User: The target is a bacterial YqcC-like domain-containing protein.

Target sequence: MSGNTRSEKDKQVLAKLAEIEAEMKRIEFWTDDPVKSEVTNFMDAPSFEWWLQCVFLPNARKAARKGEYPEKSQVGLLALRQYDYHTYVEEAQQLLMLLNQFDQLVENS

Starting minibinder: SKSRWEYFVEMLEDLFIIAGWSEKPPTKKQYKRGREILGEITNLLRRGTTREIADKVRPLVRELFEIMGESEEDFEKAAKALYALQ

All structures and outcomes here are computed predictions, not measurements. What does the binder change K28R/E70K do?

Expert: It is predicted to bind more weakly, so the starting design remains the incumbent. In helix 2, R28 loses the lysine's faint contact with target E71, while loop residue K70 grazes target N41. Binder Y31 and R35 gain hydrogen bonds to the target's K72 backbone and Q74, so the contacts do not readily explain the decline.

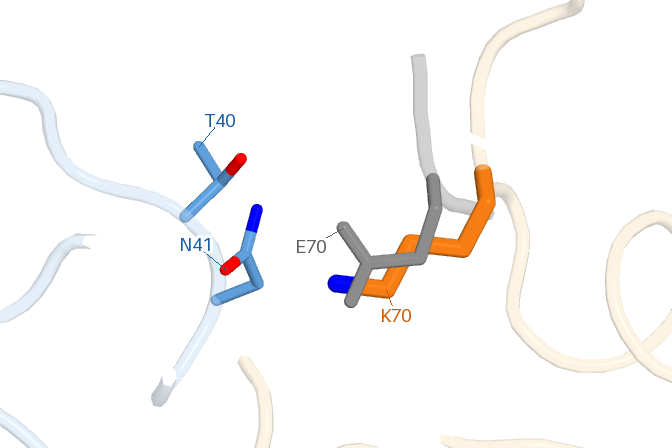
E70K is shown near target T40 and N41, with the old side chain gray, the new one orange and target residues blue. Here and below, any dashes link polar atoms that lie close in one sampled model; the discussion ignores those that don't recur across predictions.

User: What about I18V, in helix 1?

Expert: It ranks about level and is not kept. The smaller valine still rests against target W51 and also meets F42, suggesting that isoleucine's extra carbon contributes little here.

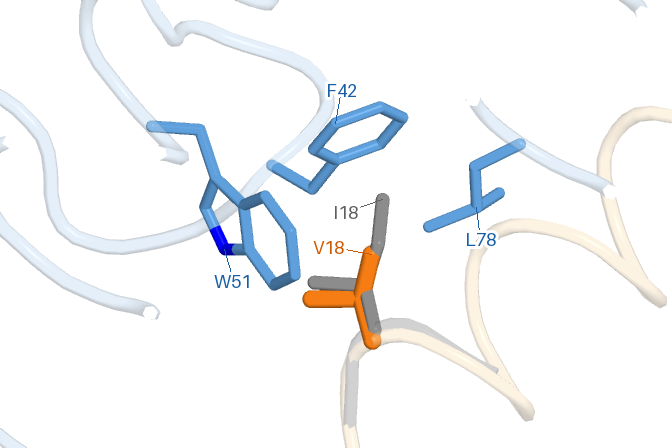
I18V is shown with target F42, W51 and L78.

User: And I18Q?

Expert: This change is computed to be favorable and becomes part of the incumbent. Glutamine lies against target W51 as isoleucine does, while binder D14 stops packing against target R81. A flexible side chain with a polar tip may suit a partly exposed site, but no new contact accounts for the gain.

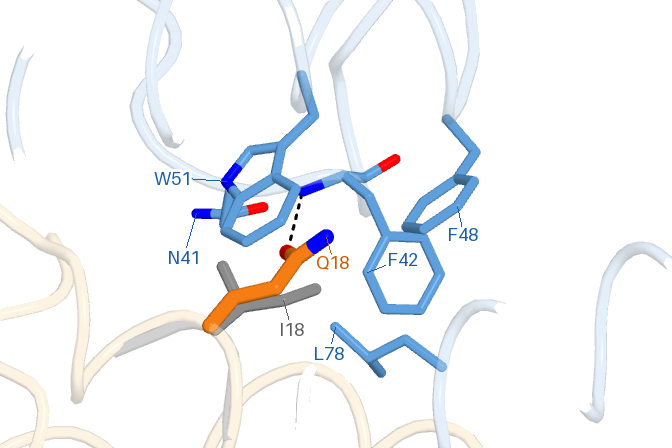
I18Q is shown among target N41, F42, F48, W51 and L78.

User: How does Y7H/I17H fare?

Expert: It ranks far lower than the incumbent. Both positions lie in helix 1. H7 gives up the tyrosine's packing against target H86, whereas H17 stays against target Q74 and L78 and adds a hydrogen bond to Q74. Binder K2 and M11 newly reach target H86 and M43, respectively. The lost tyrosine contact or the greater polarity at 17 could be responsible.

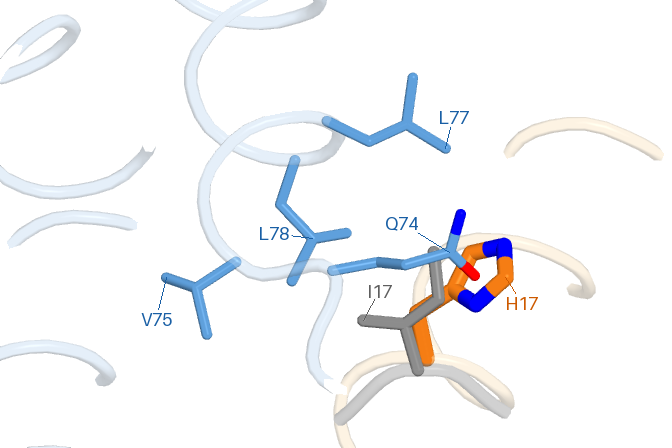
I17H is shown with target Q74, V75, L77 and L78.

User: What happens with W21F?

Expert: It is expected to reduce affinity, so W21 stays. This helix 1 tryptophan fills a target pocket lined by W51, F56, A60, P70, V75, F102 and V106, and also touches and hydrogen-bonds to S73. Phenylalanine keeps a backbone hydrogen bond with target N59 but loses A60, S73 and V106. Its smaller ring probably leaves the pocket underfilled.

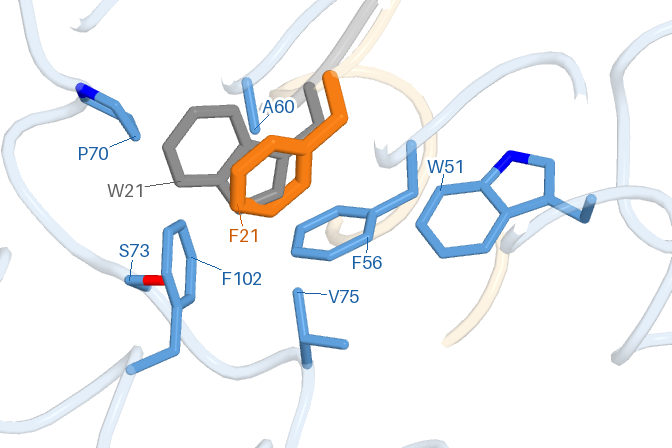
W21F is shown amid target W51, F56, A60, P70, S73, V75 and F102.

User: And W21G/E23L?

Expert: The pair comes out far behind in the prediction. No reliable bound arrangement emerges, so its contacts cannot be described. Glycine removes the entire pocket-filling side chain, which seems a likelier cause than replacing loop residue E23, which only brushes target N59 and K62. The trial does not separate the two.

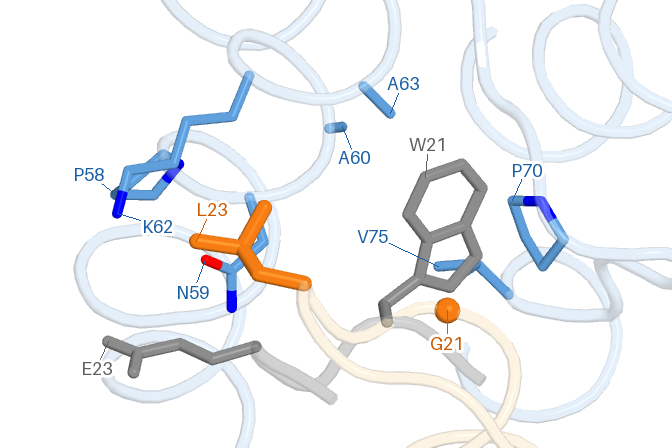
W21G/E23L is overlaid on the incumbent's pose, near target N59, A60, K62, P70 and V75.

User: What does W21L/E70D give?

Expert: It is predicted to bind much more weakly. Leucine retains target W51, F56, V75 and the backbone bond with N59, but no longer reaches A60, P70, S73, F102 or V106. Binder D70 picks up target F42, and binder D14 packs against target R81 again. Although the changes come together, the pattern suggests that hydrophobicity without enough bulk is insufficient at 21.

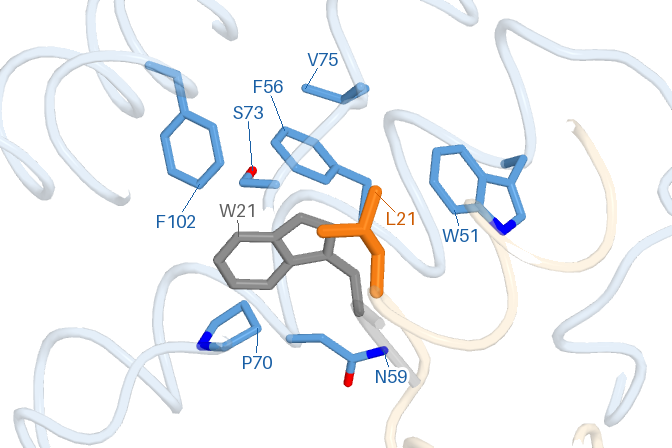
W21L is shown with target W51, F56, N59, P70, S73, V75 and F102.

User: How about I17Y/W21N?

Expert: It is computed to be strongly unfavorable. N21 preserves the hydrogen bonds with target N59 and S73, yet packs only against F56. Y17 adds target L77 to its neighbors, and among other shifts binder L15 leaves target F42. Hydrogen bonds apparently cannot stand in for a large buried ring, though Y17 may share the blame.

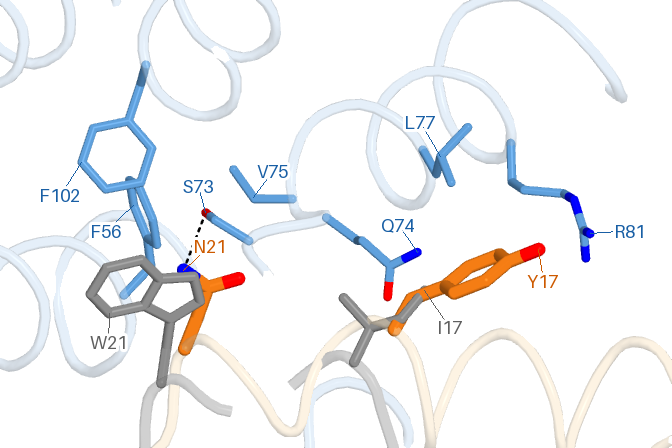
I17Y/W21N is shown with target F56, S73, Q74, V75, L77, R81 and F102.

User: What is the effect of E70F/A81K?

Expert: This design is predicted to bind more tightly and becomes the incumbent, with Q18 retained. Where binder E70 only skims target N41, F70 settles against target F42. In helix 4, K81 reaches target M43, which the short alanine does not, and binder K28 gains a salt bridge to target E71. Added nonpolar contact could explain the gain, but neither change can be credited alone.

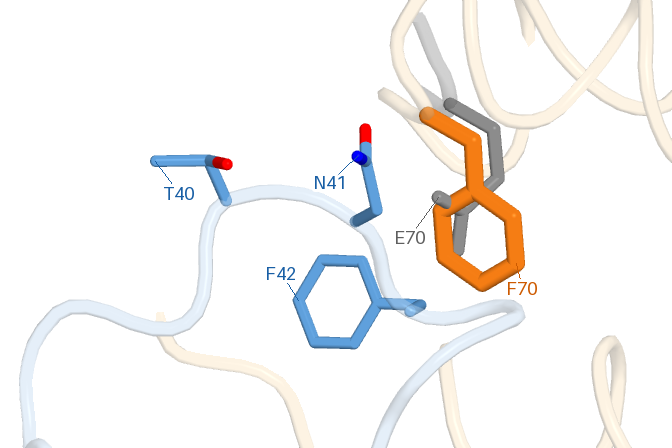
E70F is shown beside target T40, N41 and F42.

User: And Q18F/F70I?

Expert: It ranks far below the new incumbent. F18 touches more of the target, adding F42, F48 and L78 to W51, while I70 meets target N41 instead of F42. Binder K28 and Y31, however, lose their contacts with target E71 and K72. The bulky ring may shift the binder and loosen that edge, although F70I could also contribute.

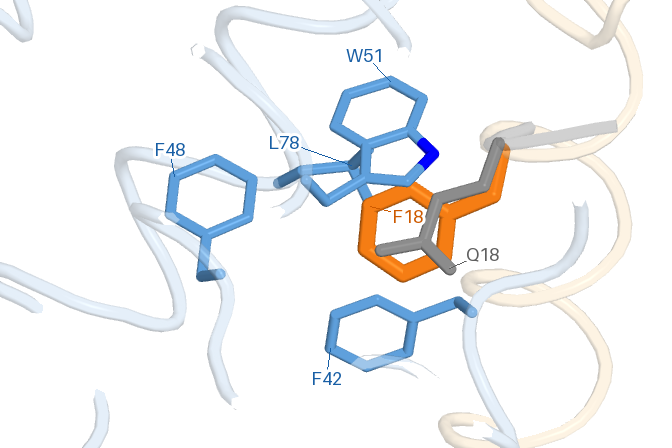
Q18F is shown among target F42, F48, W51 and L78.

User: What does W21Y do?

Expert: Tyrosine comes out behind in the prediction. It keeps the hydrogen bonds with target N59 and S73 but loses packing against W51 and V106. Elsewhere, binder E10 and D74 lose packing against target H86 and M43, and binder K28 loses its salt bridge. Even an aromatic hydrogen-bond donor seems unable to match the fit of tryptophan's fused rings.

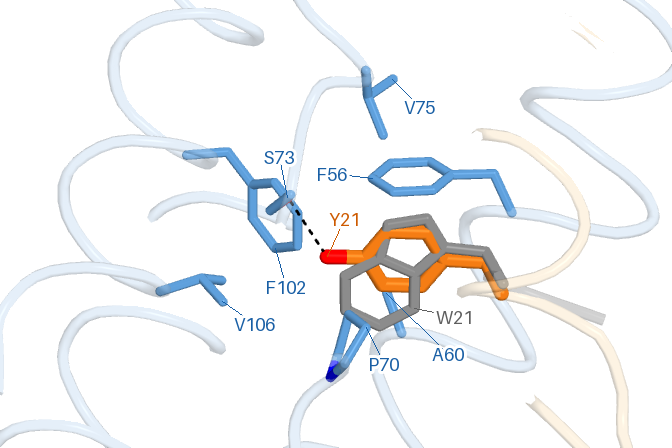
W21Y is shown with target F56, A60, P70, S73, V75, F102 and V106.

User: How does D14M, in helix 1, compare?

Expert: It is expected to reduce affinity and is dropped. Binder D14 lies against target L78 and forms a salt bridge with R81. Methionine touches both but offers no charge pairing, which suggests that this arginine prefers a polar partner.

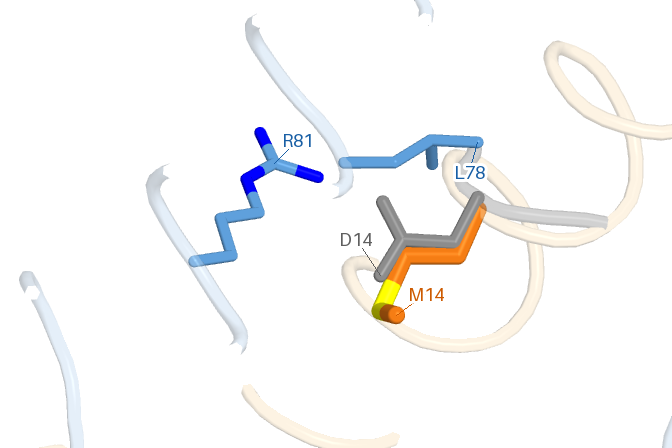
D14M is shown with target L78 and R81.

User: And the combination D14M/E40R?

Expert: It also ranks lower than the incumbent. Here M14 touches only target L78, and the bridge to R81 is again missing. Binder position 40, in helix 2, makes no lasting target contact as either residue, so the result probably reflects the same cost at 14.

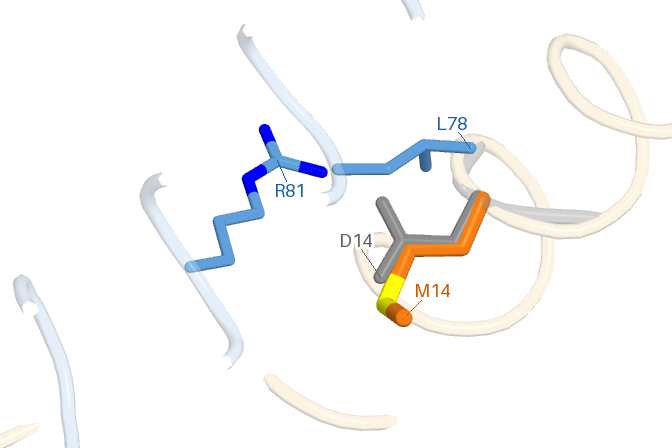
D14M, from the paired change, is shown beside target L78 and R81.

User: What about K2M/D14N?

Expert: It comes out ahead in the prediction, and both changes join the incumbent. Loop residue M2 keeps the contact with target Y85 while removing a positive charge near target R81. N14 stays against target L78 and replaces the salt bridge to R81 with a hydrogen bond. Relieving repulsion while keeping a polar partner is a plausible explanation, though neither change is tested alone.

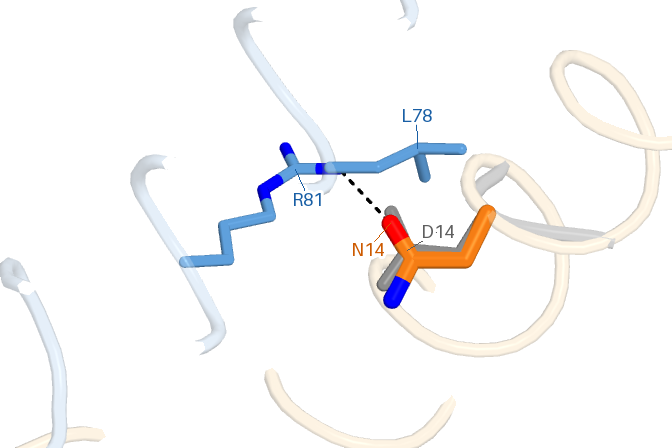
D14N is shown with target L78 and R81.

User: How does N14Q/I17T turn out?

Expert: Weaker binding is predicted, so the incumbent stands. The longer Q14 still touches target L78 but loses the hydrogen bond to R81. T17 keeps target Q74 and L78 as neighbors while offering less hydrophobic surface. Either a misplaced amide or poorer packing could be the cause.

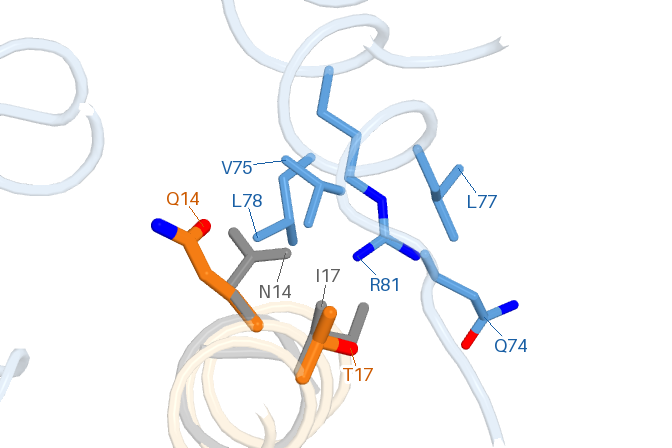
N14Q/I17T is shown with target Q74, V75, L77, L78 and R81.

User: What comes of S22N/K77R?

Expert: The pair is computed to be roughly neutral and is not adopted. In the loop, N22 trades the serine's packing against target F42 for a glancing contact with N59. In helix 4, R77 preserves the salt bridge to target D44, so either positive side chain appears to serve.

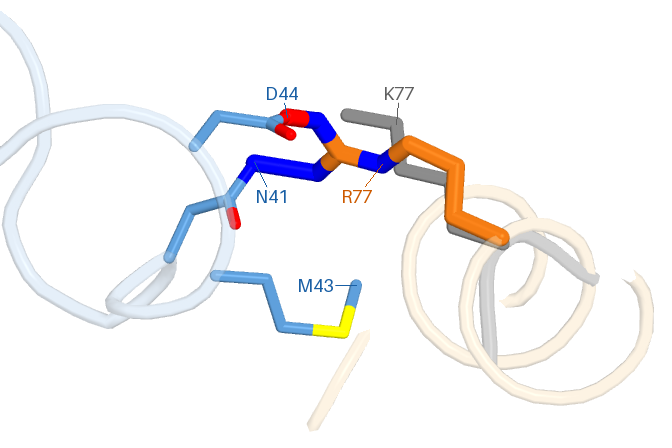
K77R is shown near target N41, M43 and D44.

User: And Q18K/R35F?

Expert: Predicted affinity is essentially unchanged, and the incumbent stays. K18 keeps target W51 and exchanges F42 for L78. In helix 2, F35 leans on target K72, whereas the arginine only grazes Q74. Binder M11, Y31 and D74 gain contacts as L15, S22 and F65 lose some, so the effects may cancel.

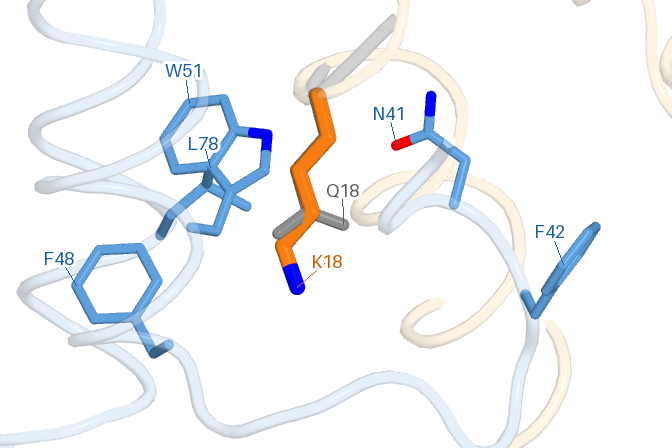
Q18K is shown among target N41, F42, F48, W51 and L78.

User: What does F70E do?

Expert: It ranks about the same, so F70 is retained. In this incumbent the ring rests against target N41, while glutamate scarcely reaches T40. Binder K77 and K81 gain packing against target M43, and binder S22 loses target F42. Phenylalanine thus seems dispensable here. That hints at a role for A81K in the earlier gain, though the surrounding sequence now differs.

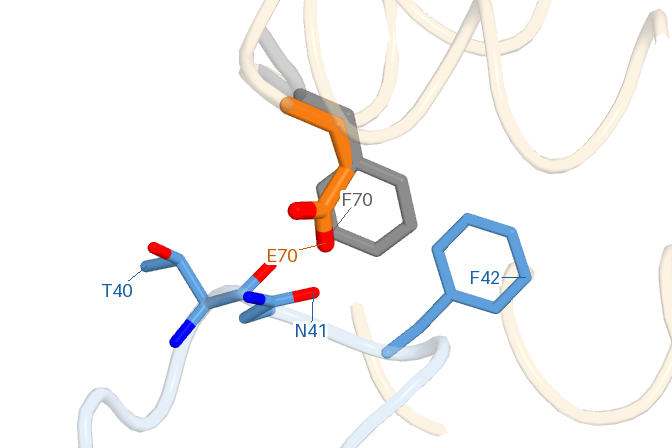
F70E is shown beside target T40, N41 and F42.

User: Which design is best overall, and what does this target want from a binder?

Expert: The best carries K2M/D14N/I18Q/E70F/A81K. It ranks far higher than the start, and its interface is predicted with confidence.

Final sequence: SMSRWEYFVEMLENLFIQAGWSEKPPTKKQYKRGREILGEITNLLRRGTTREIADKVRPLVRELFEIMGFSEEDFEKAAKKLYALQ

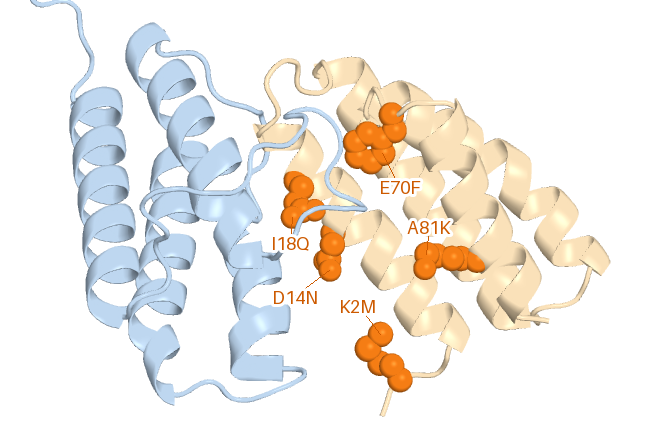
The final complex is shown with the target pale blue, the binder pale orange and side chains that differ from the start as orange spheres.

Above all, the predictions favor tryptophan at binder position 21, filling the target's hydrophobic pocket around W51, F56, V75 and F102. Other aromatics tried there rank lower, and designs with smaller residues, each carrying a second change, rank far lower.

Around target R81, they favor polar partners: acidic E10 and E13 on the binder, and a short hydrogen-bonding side chain at 14, with asparagine doing best alongside an uncharged M2. Methionine at 14 is best avoided. Binder Y7 against target H86 and hydrophobic I17 against target Q74 and L78 are worth keeping, though that evidence comes from paired changes. At binder position 18, beside target W51, glutamine is preferred to isoleucine, lysine appears tolerated, and a bulky aromatic is suspect.

Along the target's N41 to D44 loop, the predictions are more permissive. Binder L15 and F65 supply nonpolar packing, either lysine or arginine at 77 pairs with target D44, and position 70 accepts phenylalanine or glutamate. Extra contacts elsewhere are not favored when they come at the expense of the filled pocket or the polar pairing with target R81.